Side-chain edits to a minibinder against a GCN5-related N-acetyltransferase

The target was a GCN5-related N-acetyltransferase from Bacillota.

Target sequence: MPYLKKIELDDLQELSTMLKDFWKTQQQDVSKGDILEDLRRLLDPKCVSYLIMSDDKQIAGFIYVNDKYGYVNNIEYLYIKDTFRGQGLGSFALLEIKQILMNKGNERVQIEVMPSNTKALKLYHHLGFDSIDTFTLSTKLPGKTKQIELMGFSFKIND

Starting binder sequence: SDGMTVAERRAYAEELARRLAELAAAMDDDPDEITVTVLEGEDEGEVIFILRLEDSDGNVRRLRV

Predicted structure:
């Protein structure tokens, strides 16, 4: 059975490597300072963060929840190592985080997804992330777009 | 967490700051110049460690631990 394990100071090296790889999946060039700031945040004792452990007790990834404004829990980072993908570990981690937060008395947890990422959106909806909290809208949207209709308004999303 | 005293939280922050500084010095072939400053936190008895990272071009970043 996979499980979530609290991140400890001794995990700092491994977490550093995973953070570099995580930002590559986000197509972001990040500096040494950016990685160190992430580590500071994830290792803060008040932080809700976990290693995602495989059946074989190997580190497969991590999940980070941020407490936005003291009343909304936001899943900020979810990362699964390439060699562990396709085994349902991301879905496991999402369901475990929901349970952990519910057991602590929290009534809401959110995850942000780009509207164009329909694969992730479909997965999150299936896992019970089916309530809409907020929209982030912009006025300048470079690249290819397509139109969608929400609440009687037309919006442009990335294609 | 709620279970940590001020002294325990300070010791944790100091150890985290130390480990972050060590990692920063070891991360690549072009190590930053690292300075640690100790400041009083907003709550009485709390201490903040500021790691100042300066690269060879003079760019500065600060981490608050």
């Amino acid at each position: 059975m996979p499980y979530l394990k609290k991140i400890e100071l001794d995990d700092l090296q491994e977490l550093s490597t995973m953070l570099k790889d995580f930002w590559k999946t986000q197509q972001q060039d990040v500096s040494k300072g950016d990685i160190l700031e992430d580590l500071r945040r994830l290792l803060d004792p008040k932080c809700v963060s976990y290693l995602i452990m495989s059946d074989d007790k190997q580190i497969a990834g991590f999940i980070y929840v941020n407490d936005k404004y003291g009343y909304v829990n936001n899943i900020e980072y979810l990362y699964i190592k390439d060699t562990f993908r396709g085994q349902g570990l991301g879905s496991f981690a999402l369901l475990e985080i929901k349970q952990i937060l519910m057991n602590k008395g929290n009534e809401r947890v959110q995850i942000e997804v780009m509207p164009s990422n329909t694969k992730a959106l479909k997965l999150y909806h299936h896992l019970g992330f089916d309530s809409i909290d907020t929209f982030t809208l912009s006025t300048k949207l470079p690249g290819k777009t397509k139109q969608i209709e929400l609440m009687g308004f037309s919006f442009k999303i990335n294609d | 967490s709620d279970g940590m005293t001020v002294a325990e939280r300070r010791a944790y922050a100091e150890e985290l700051a130390r480990r972050l500084a060590e990692l920063a010095a070891a991360m690549d072939d072009d190590p930053d110049e690292i300075t640690v400053t100790v400041l009083e936190g907003e709550d009485e008895g709390e201490v903040i460690f500021i790691l100042r990272l300066e690269d060879s071009d003079g760019n500065v970043r600060r981490l608050r631990v």

All structures and binding effects described here were computed rather than measured, and they may be mistaken.

The first trial made the edit p.Val38Ala in the binder's first strand, where the valine had no steady contact with the target. Predicted binding was stronger, and this design became the baseline, the best so far against which edits were judged. Ala38 also stayed clear of the target, but binder Leu20 and Leu53 now met target Leu36. The smaller side chain may have let the binder settle more closely around that leucine.

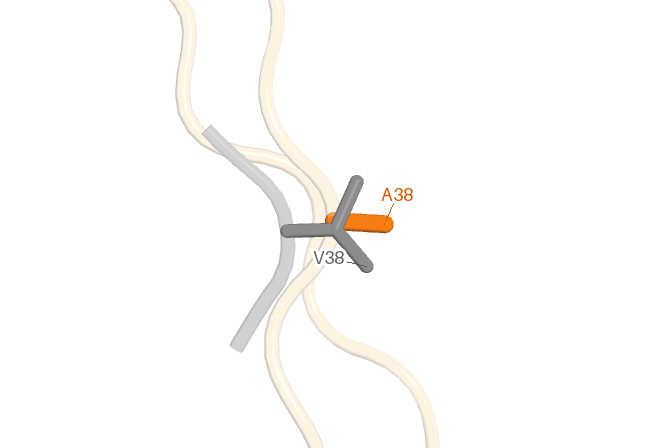
The binder's p.Val38Ala site, with the old side chain gray and the new one orange; target residues, blue in the close-ups, are too distant to appear here. Each close-up shows one of several predicted models, with close polar atoms joined by dashes; the text counts only contacts that most of the models share.

The second trial introduced p.Arg19Tyr in the binder's helix. The arginine had rested against target Leu9 and Leu12 and formed a salt bridge with target Asp10. Predicted binding weakened, and the edit was dropped. Tyrosine still reached both leucines and hydrogen-bonded to Asp10, so the likely cost was the exchange of a charge pair for a neutral hydrogen bond.

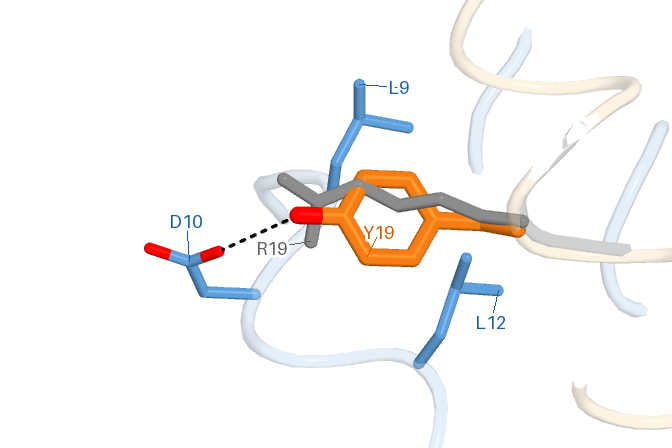
The p.Arg19Tyr edit beside target Leu9, Asp10 and Leu12.

Next came p.Leu20Phe, at a helix position that lay against target Leu36, Leu39 and Arg40. By the model, this variant was far less likely to bind, and the baseline stood. The ring added target Leu12 and Leu43 to those contacts, and binder Leu23 reached target Gln13 and Ser16. However, binder Met4 left target Pro45, and binder Tyr12 lost both its packing and its backbone hydrogen bond with target Leu43. The ring appeared to shift the helix in this setting, though the contacts alone did not explain so large a penalty.

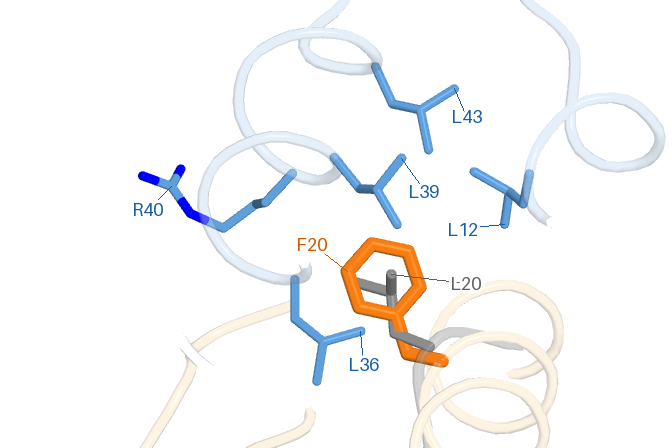
The p.Leu20Phe edit among target Leu12, Leu36, Leu39, Arg40 and Leu43.

The fourth trial combined p.Arg19Leu + p.Ala24Ile + p.Leu63Arg. Binder Arg19 had paired with target Asp10, while Ala24 in the helix touched target Leu36 and made a backbone hydrogen bond to target Lys32. Leu63, in the third strand, lay on target Leu36 and Glu37. Predicted binding was much weaker, and the variant was discarded. The model could not place it reliably on the target. Losing the salt bridge, crowding position 24 and putting a charge beside Leu36 were all plausible causes that could not be separated.

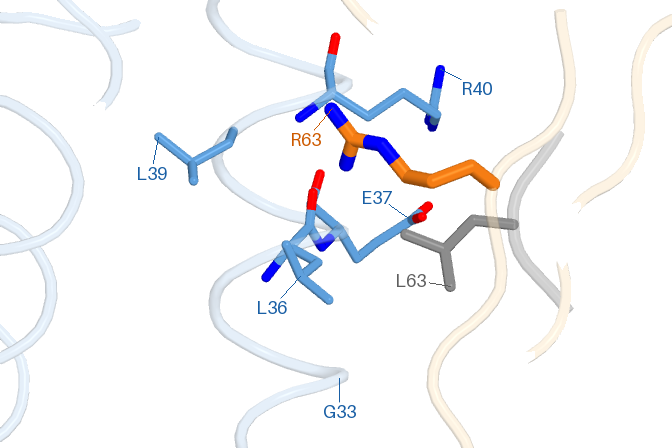
The p.Leu63Arg edit overlaid on the baseline pose, near target Leu36, Glu37 and Arg40.

In the fifth trial, p.Leu20Ile + p.Ala24Trp + p.Val65Ser altered two helix residues that touched target Leu36, along with the binder's terminal valine, which leaned on target Arg40. The model rated this design much less likely to bind, and it was set aside. No dependable pose emerged. Tryptophan may have been too bulky where the binder's backbone approached target Lys32, but the other edits could also have contributed.

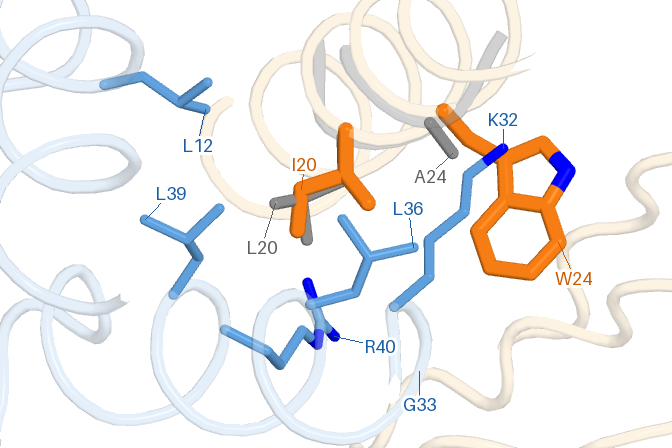
The p.Leu20Ile and p.Ala24Trp edits near target Lys32, Leu36, Leu39 and Arg40.

The sixth trial applied p.Asp2Glu + p.Leu16Tyr + p.Val65Glu. Binder Asp2, in the opening loop, had touched target Pro45; Leu16, in the helix, target Leu9 and Leu43; and Val65, target Arg40. Predicted binding fell sharply, leaving the baseline in place. The complex had no well-defined arrangement. A larger, partly polar tyrosine might have fitted poorly between the target's leucines, although that edit was not tested alone.

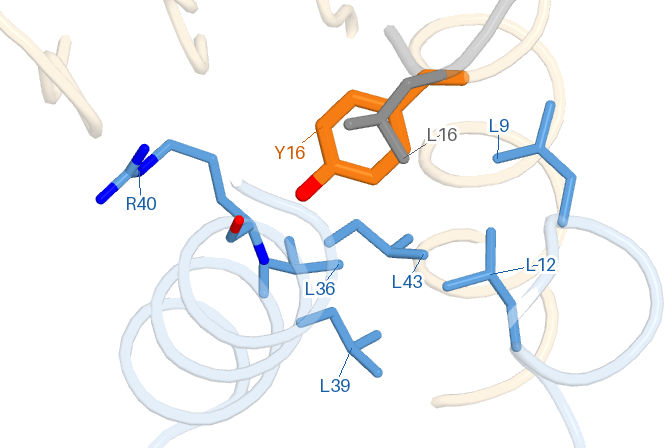
The p.Leu16Tyr edit with target Leu9, Leu12, Leu39 and Leu43.

The seventh trial, p.Val65Thr, changed only the terminal residue lying on target Arg40. The variant was less likely to bind, by the model, and was not kept. Threonine retained that contact and binder Phe49 joined it, but binder Leu53 lost target Leu36, and binder Arg61 no longer packed against target Gly33 and Asp34. Replacing a methyl group with a hydroxyl may have changed how the binder's sheet sat on the target.

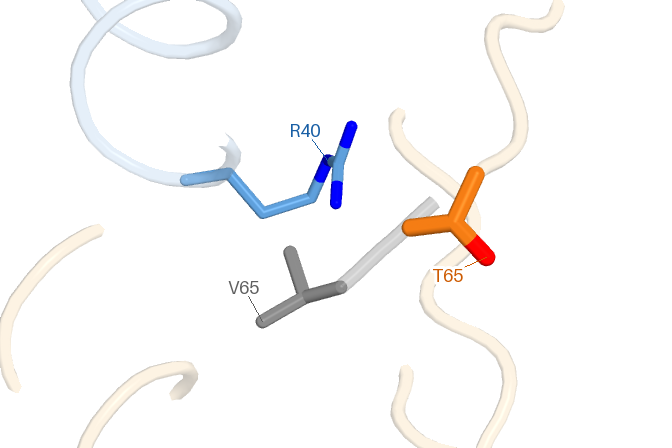
The p.Val65Thr edit beside target Arg40, with the old binder overlaid on the new pose.

The eighth trial made p.Arg9Leu in the binder's helix, where the arginine only grazed target Lys46, a residue of like charge. Predicted binding was weaker, so the arginine stayed. Leucine made contact with target Pro45 and removed the possible repulsion. Both changes looked helpful, and the contacts did not account for the result.

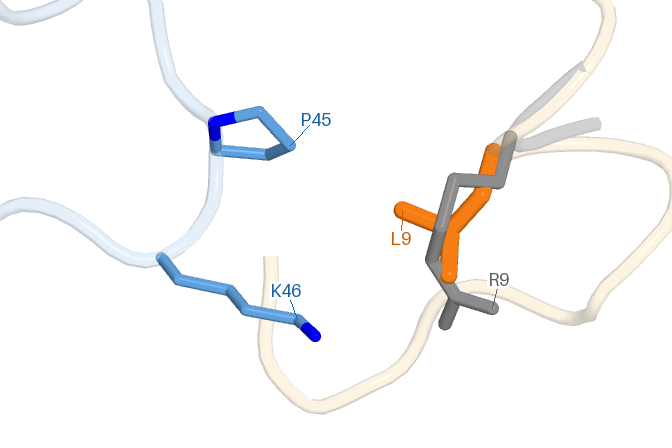
The p.Arg9Leu edit next to target Pro45 and Lys46.

The ninth trial brought together p.Leu20Arg + p.Leu23Ile + p.Leu53Ile. Binder Leu20 and the second strand's Leu53 shared target Leu36, while Leu23 in the helix brushed target Leu12, Gln13, Ser16 and Leu39. Binding was predicted to be far weaker, and none of the edits was retained. The pose was uncertain. Arginine would have carried a positive charge into a nonpolar patch beside target Arg40, a reasonable suspect but not an isolated one.

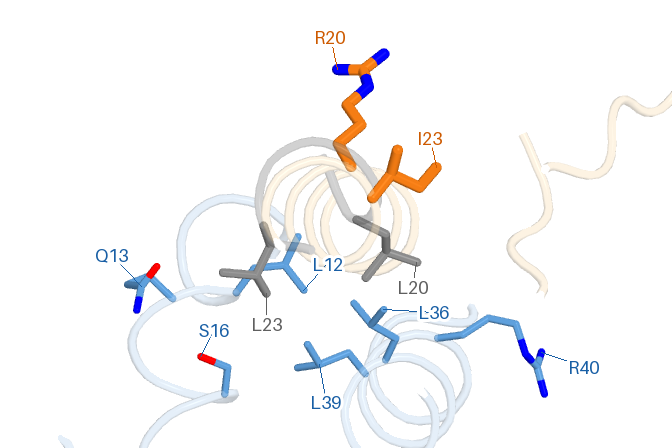
The p.Leu20Arg and p.Leu23Ile edits overlaid on the baseline pose, near target Leu12, Leu36, Leu39 and Arg40.

The tenth trial tested p.Leu20Gln alone, again at the binder's contact with target Leu36, Leu39 and Arg40. The design became far less likely to bind in the model and was rejected. It too lacked a trustworthy pose. Glutamine is not much larger than leucine, which suggested that the trouble lay in burying a polar amide against leucines that offered it no hydrogen-bond partner.

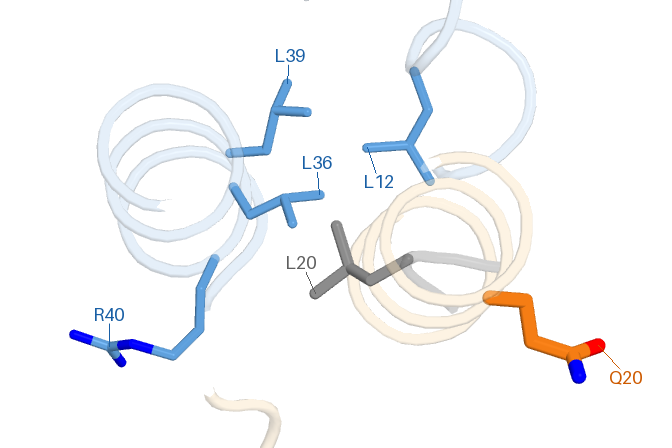
The p.Leu20Gln edit overlaid on the baseline pose, among target Leu12, Leu36, Leu39 and Arg40.

The eleventh trial placed p.Asp2His in the binder's opening loop, where the aspartate touched target Pro45. Predicted binding was essentially unchanged, and the baseline was kept. Histidine preserved the contact and added a hydrogen bond to the proline's backbone. At the exposed end of a chain, such a bond probably gained little over bonding to water.

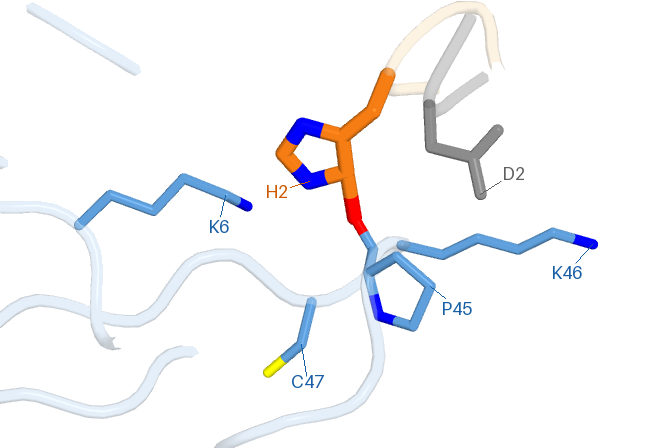
The p.Asp2His edit near target Lys6, Pro45, Lys46 and Cys47.

In the twelfth trial, p.Leu63Ile replaced the strand residue resting on target Leu36 and Glu37. The model found the variant more likely to bind, and it became the baseline. Ile63 touched target Leu36 and Arg40, while binder Arg61 lost its packing against target Asp34. Isoleucine branches close to the backbone and generally suits strands, so it may have steadied the sheet while keeping nonpolar cover over Leu36.

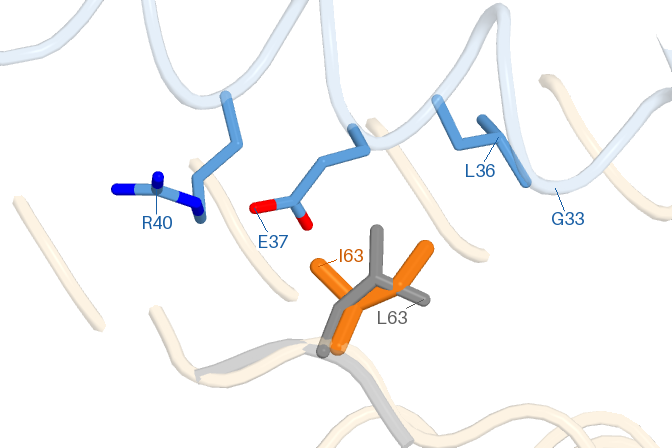
The p.Leu63Ile edit with target Gly33, Leu36, Glu37 and Arg40.

The thirteenth trial joined p.Met4Arg + p.Arg19Tyr + p.Leu20Phe. Binder Met4, in the opening loop, had lain on target Pro45, Arg19 had bridged to target Asp10, and Leu20 had covered target Leu36, Leu39 and Arg40. Predicted binding was much weaker, and the baseline held. The model settled on no convincing pose. Both helix edits had been unfavorable singly, so the effect of Arg4 could not be judged.

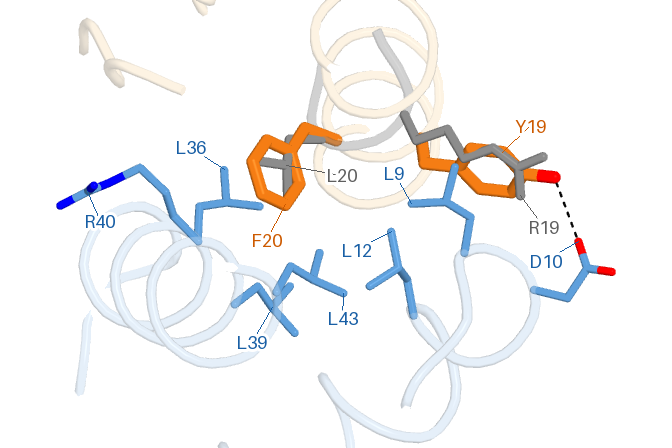
The p.Leu20Phe and p.Arg19Tyr edits near target Leu9, Asp10, Leu12, Leu36 and Leu39.

The fourteenth trial comprised p.Glu22Ala + p.Thr37Glu + p.Ile63Leu. Neither Glu22 in the binder's helix nor Thr37 in its first strand touched the target steadily, whereas Ile63 met target Leu36 and Arg40. This variant was predicted to bind more weakly and was not carried forward. The new residues at 22 and 37 also made no steady contact. Leu63 lay on target Glu37 and Arg40 but missed Leu36, and binder Leu20 gained target Leu12 while losing Arg40. The result agreed with the earlier preference for Ile63, although the other edits may have shared the cost.

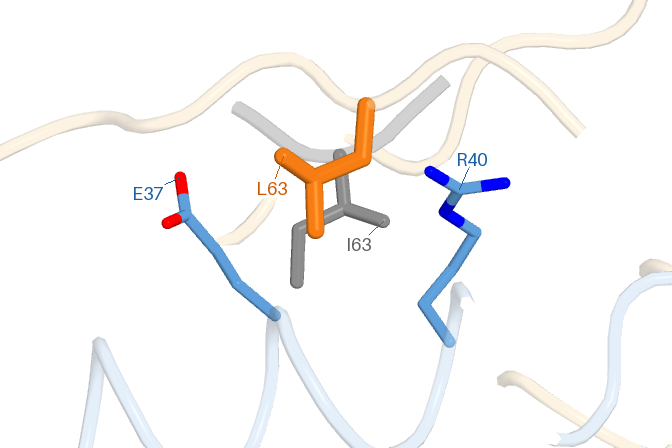
The p.Ile63Leu edit beside target Glu37 and Arg40, with the old binder overlaid on the new pose.

The fifteenth trial made p.Leu20Phe + p.Asp32Met + p.Thr37Leu. Binder Leu20 had touched target Leu36, Leu39 and Arg40, Asp32 in a loop had formed a salt bridge with target Lys32, and Thr37 had no steady partner. Predicted binding strengthened, and all three edits entered the baseline. Phe20 kept the leucine's contacts and added target Leu12. Binder Met32 only skimmed target Lys32, Gly33 and Leu36, and binder Leu37 stayed off the interface. Target Lys32 now formed a salt bridge with binder Asp28 and a hydrogen bond with the backbone of binder Asp30.

Binder Met4 and Tyr12 lost their holds on target Pro45 and Leu43, just as in the third trial, so those losses were not decisive in themselves. The rearranged loop may have helped accommodate the ring, but no single edit could be credited.

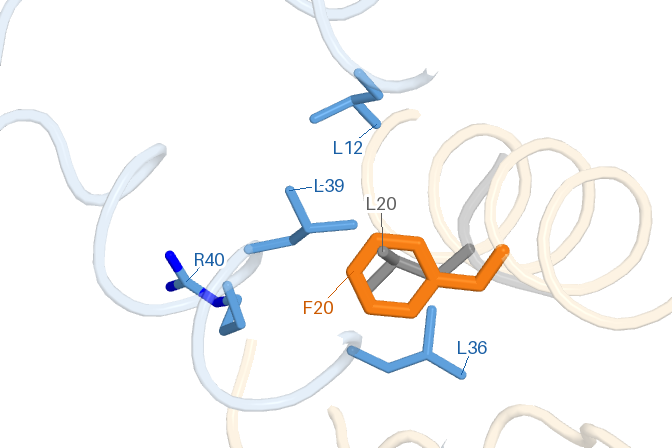
The p.Leu20Phe edit among target Leu12, Leu36, Leu39 and Arg40.

The sixteenth trial introduced p.Arg19Tyr + p.Asp28Gln + p.Asp30Tyr. Binder Arg19 had paired with target Asp10, and both loop aspartates had engaged target Lys32. By the model, the design was much less likely to bind, and it was abandoned. Its placement on the target was unresolved. Removing the salt bridges to both Asp10 and Lys32 at once was a plausible cause.

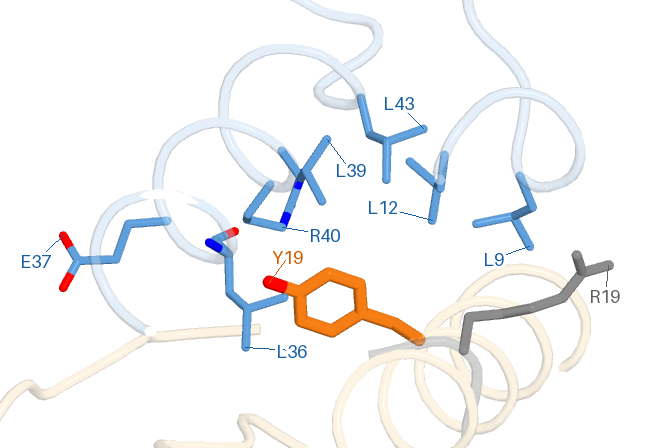
The p.Arg19Tyr edit overlaid on the baseline pose, with target Leu9, Leu12 and Leu43.

The seventeenth trial applied p.Arg19Tyr by itself, where the arginine touched target Leu9 and bridged to target Asp10. Predicted binding was weaker, and the arginine was retained. Tyrosine contacted target Leu9 and Leu12 and hydrogen-bonded to Asp10, and binder Glu15 also reached Leu9. As in the second trial, nonpolar contact apparently could not make up for the missing charge.

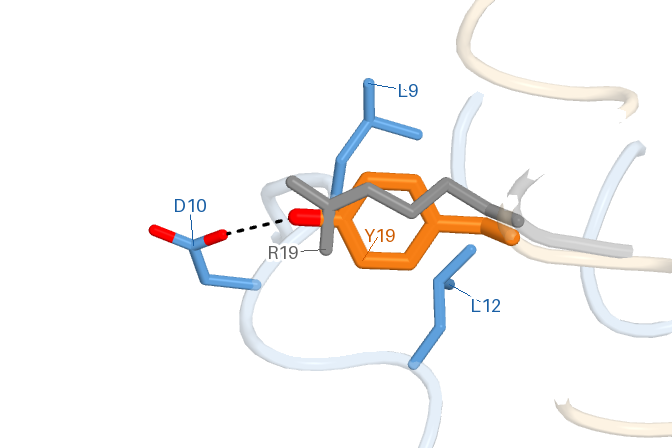
The p.Arg19Tyr edit with target Leu9, Asp10 and Leu12.

The best design overall came from the fifteenth trial and carried p.Leu20Phe + p.Asp32Met + p.Thr37Leu + p.Val38Ala + p.Leu63Ile. Its predicted binding was far stronger than that of the starting binder, and the model was confident of its interface.

Final binder sequence: SDGMTVAERRAYAEELARRFAELAAAMDDDPMEITVLALEGEDEGEVIFILRLEDSDGNVRRIRV

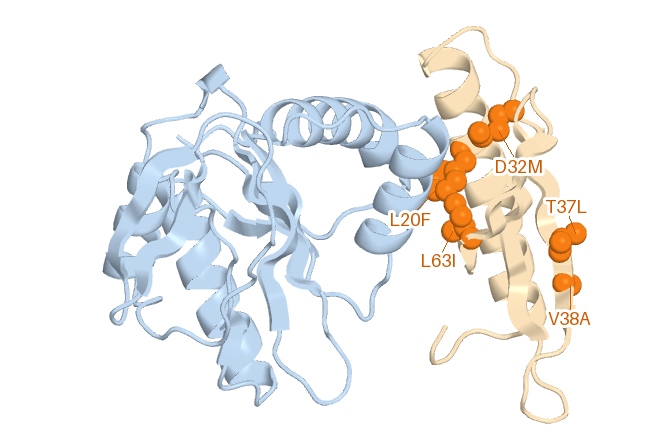
The whole final complex, with the target pale blue, the binder pale orange and the side chains that differ from the start as orange spheres.

The predictions favored nonpolar cover over the target's helical patch of Leu12, Leu36 and Leu39, supplied by binder positions 20, 23, 53 and 63. Position 20 suited leucine, or phenylalanine only in the design that also carried Met32, Leu37 and Ile63. Isoleucine was preferred to leucine at 63, and alanine to valine at 38, away from the interface.

Around that patch, the favored design matched the target's charges: binder Arg19 with target Asp10, binder Asp28 with target Lys32, and binder Arg61 with target Asp34 and Glu37. Only the first pairing was tested by a single edit. Backbone hydrogen bonds tied binder Ala24 and Asp30 to target Lys32, and binder Arg64 to target Arg40.

The predictions argued against a polar side chain at binder position 20, loss of the charge at 19, threonine at 65 and leucine at 9. Larger residues at 16 and 24 were suspect, though tried only in combinations. New contacts around target Pro45 brought no predicted benefit.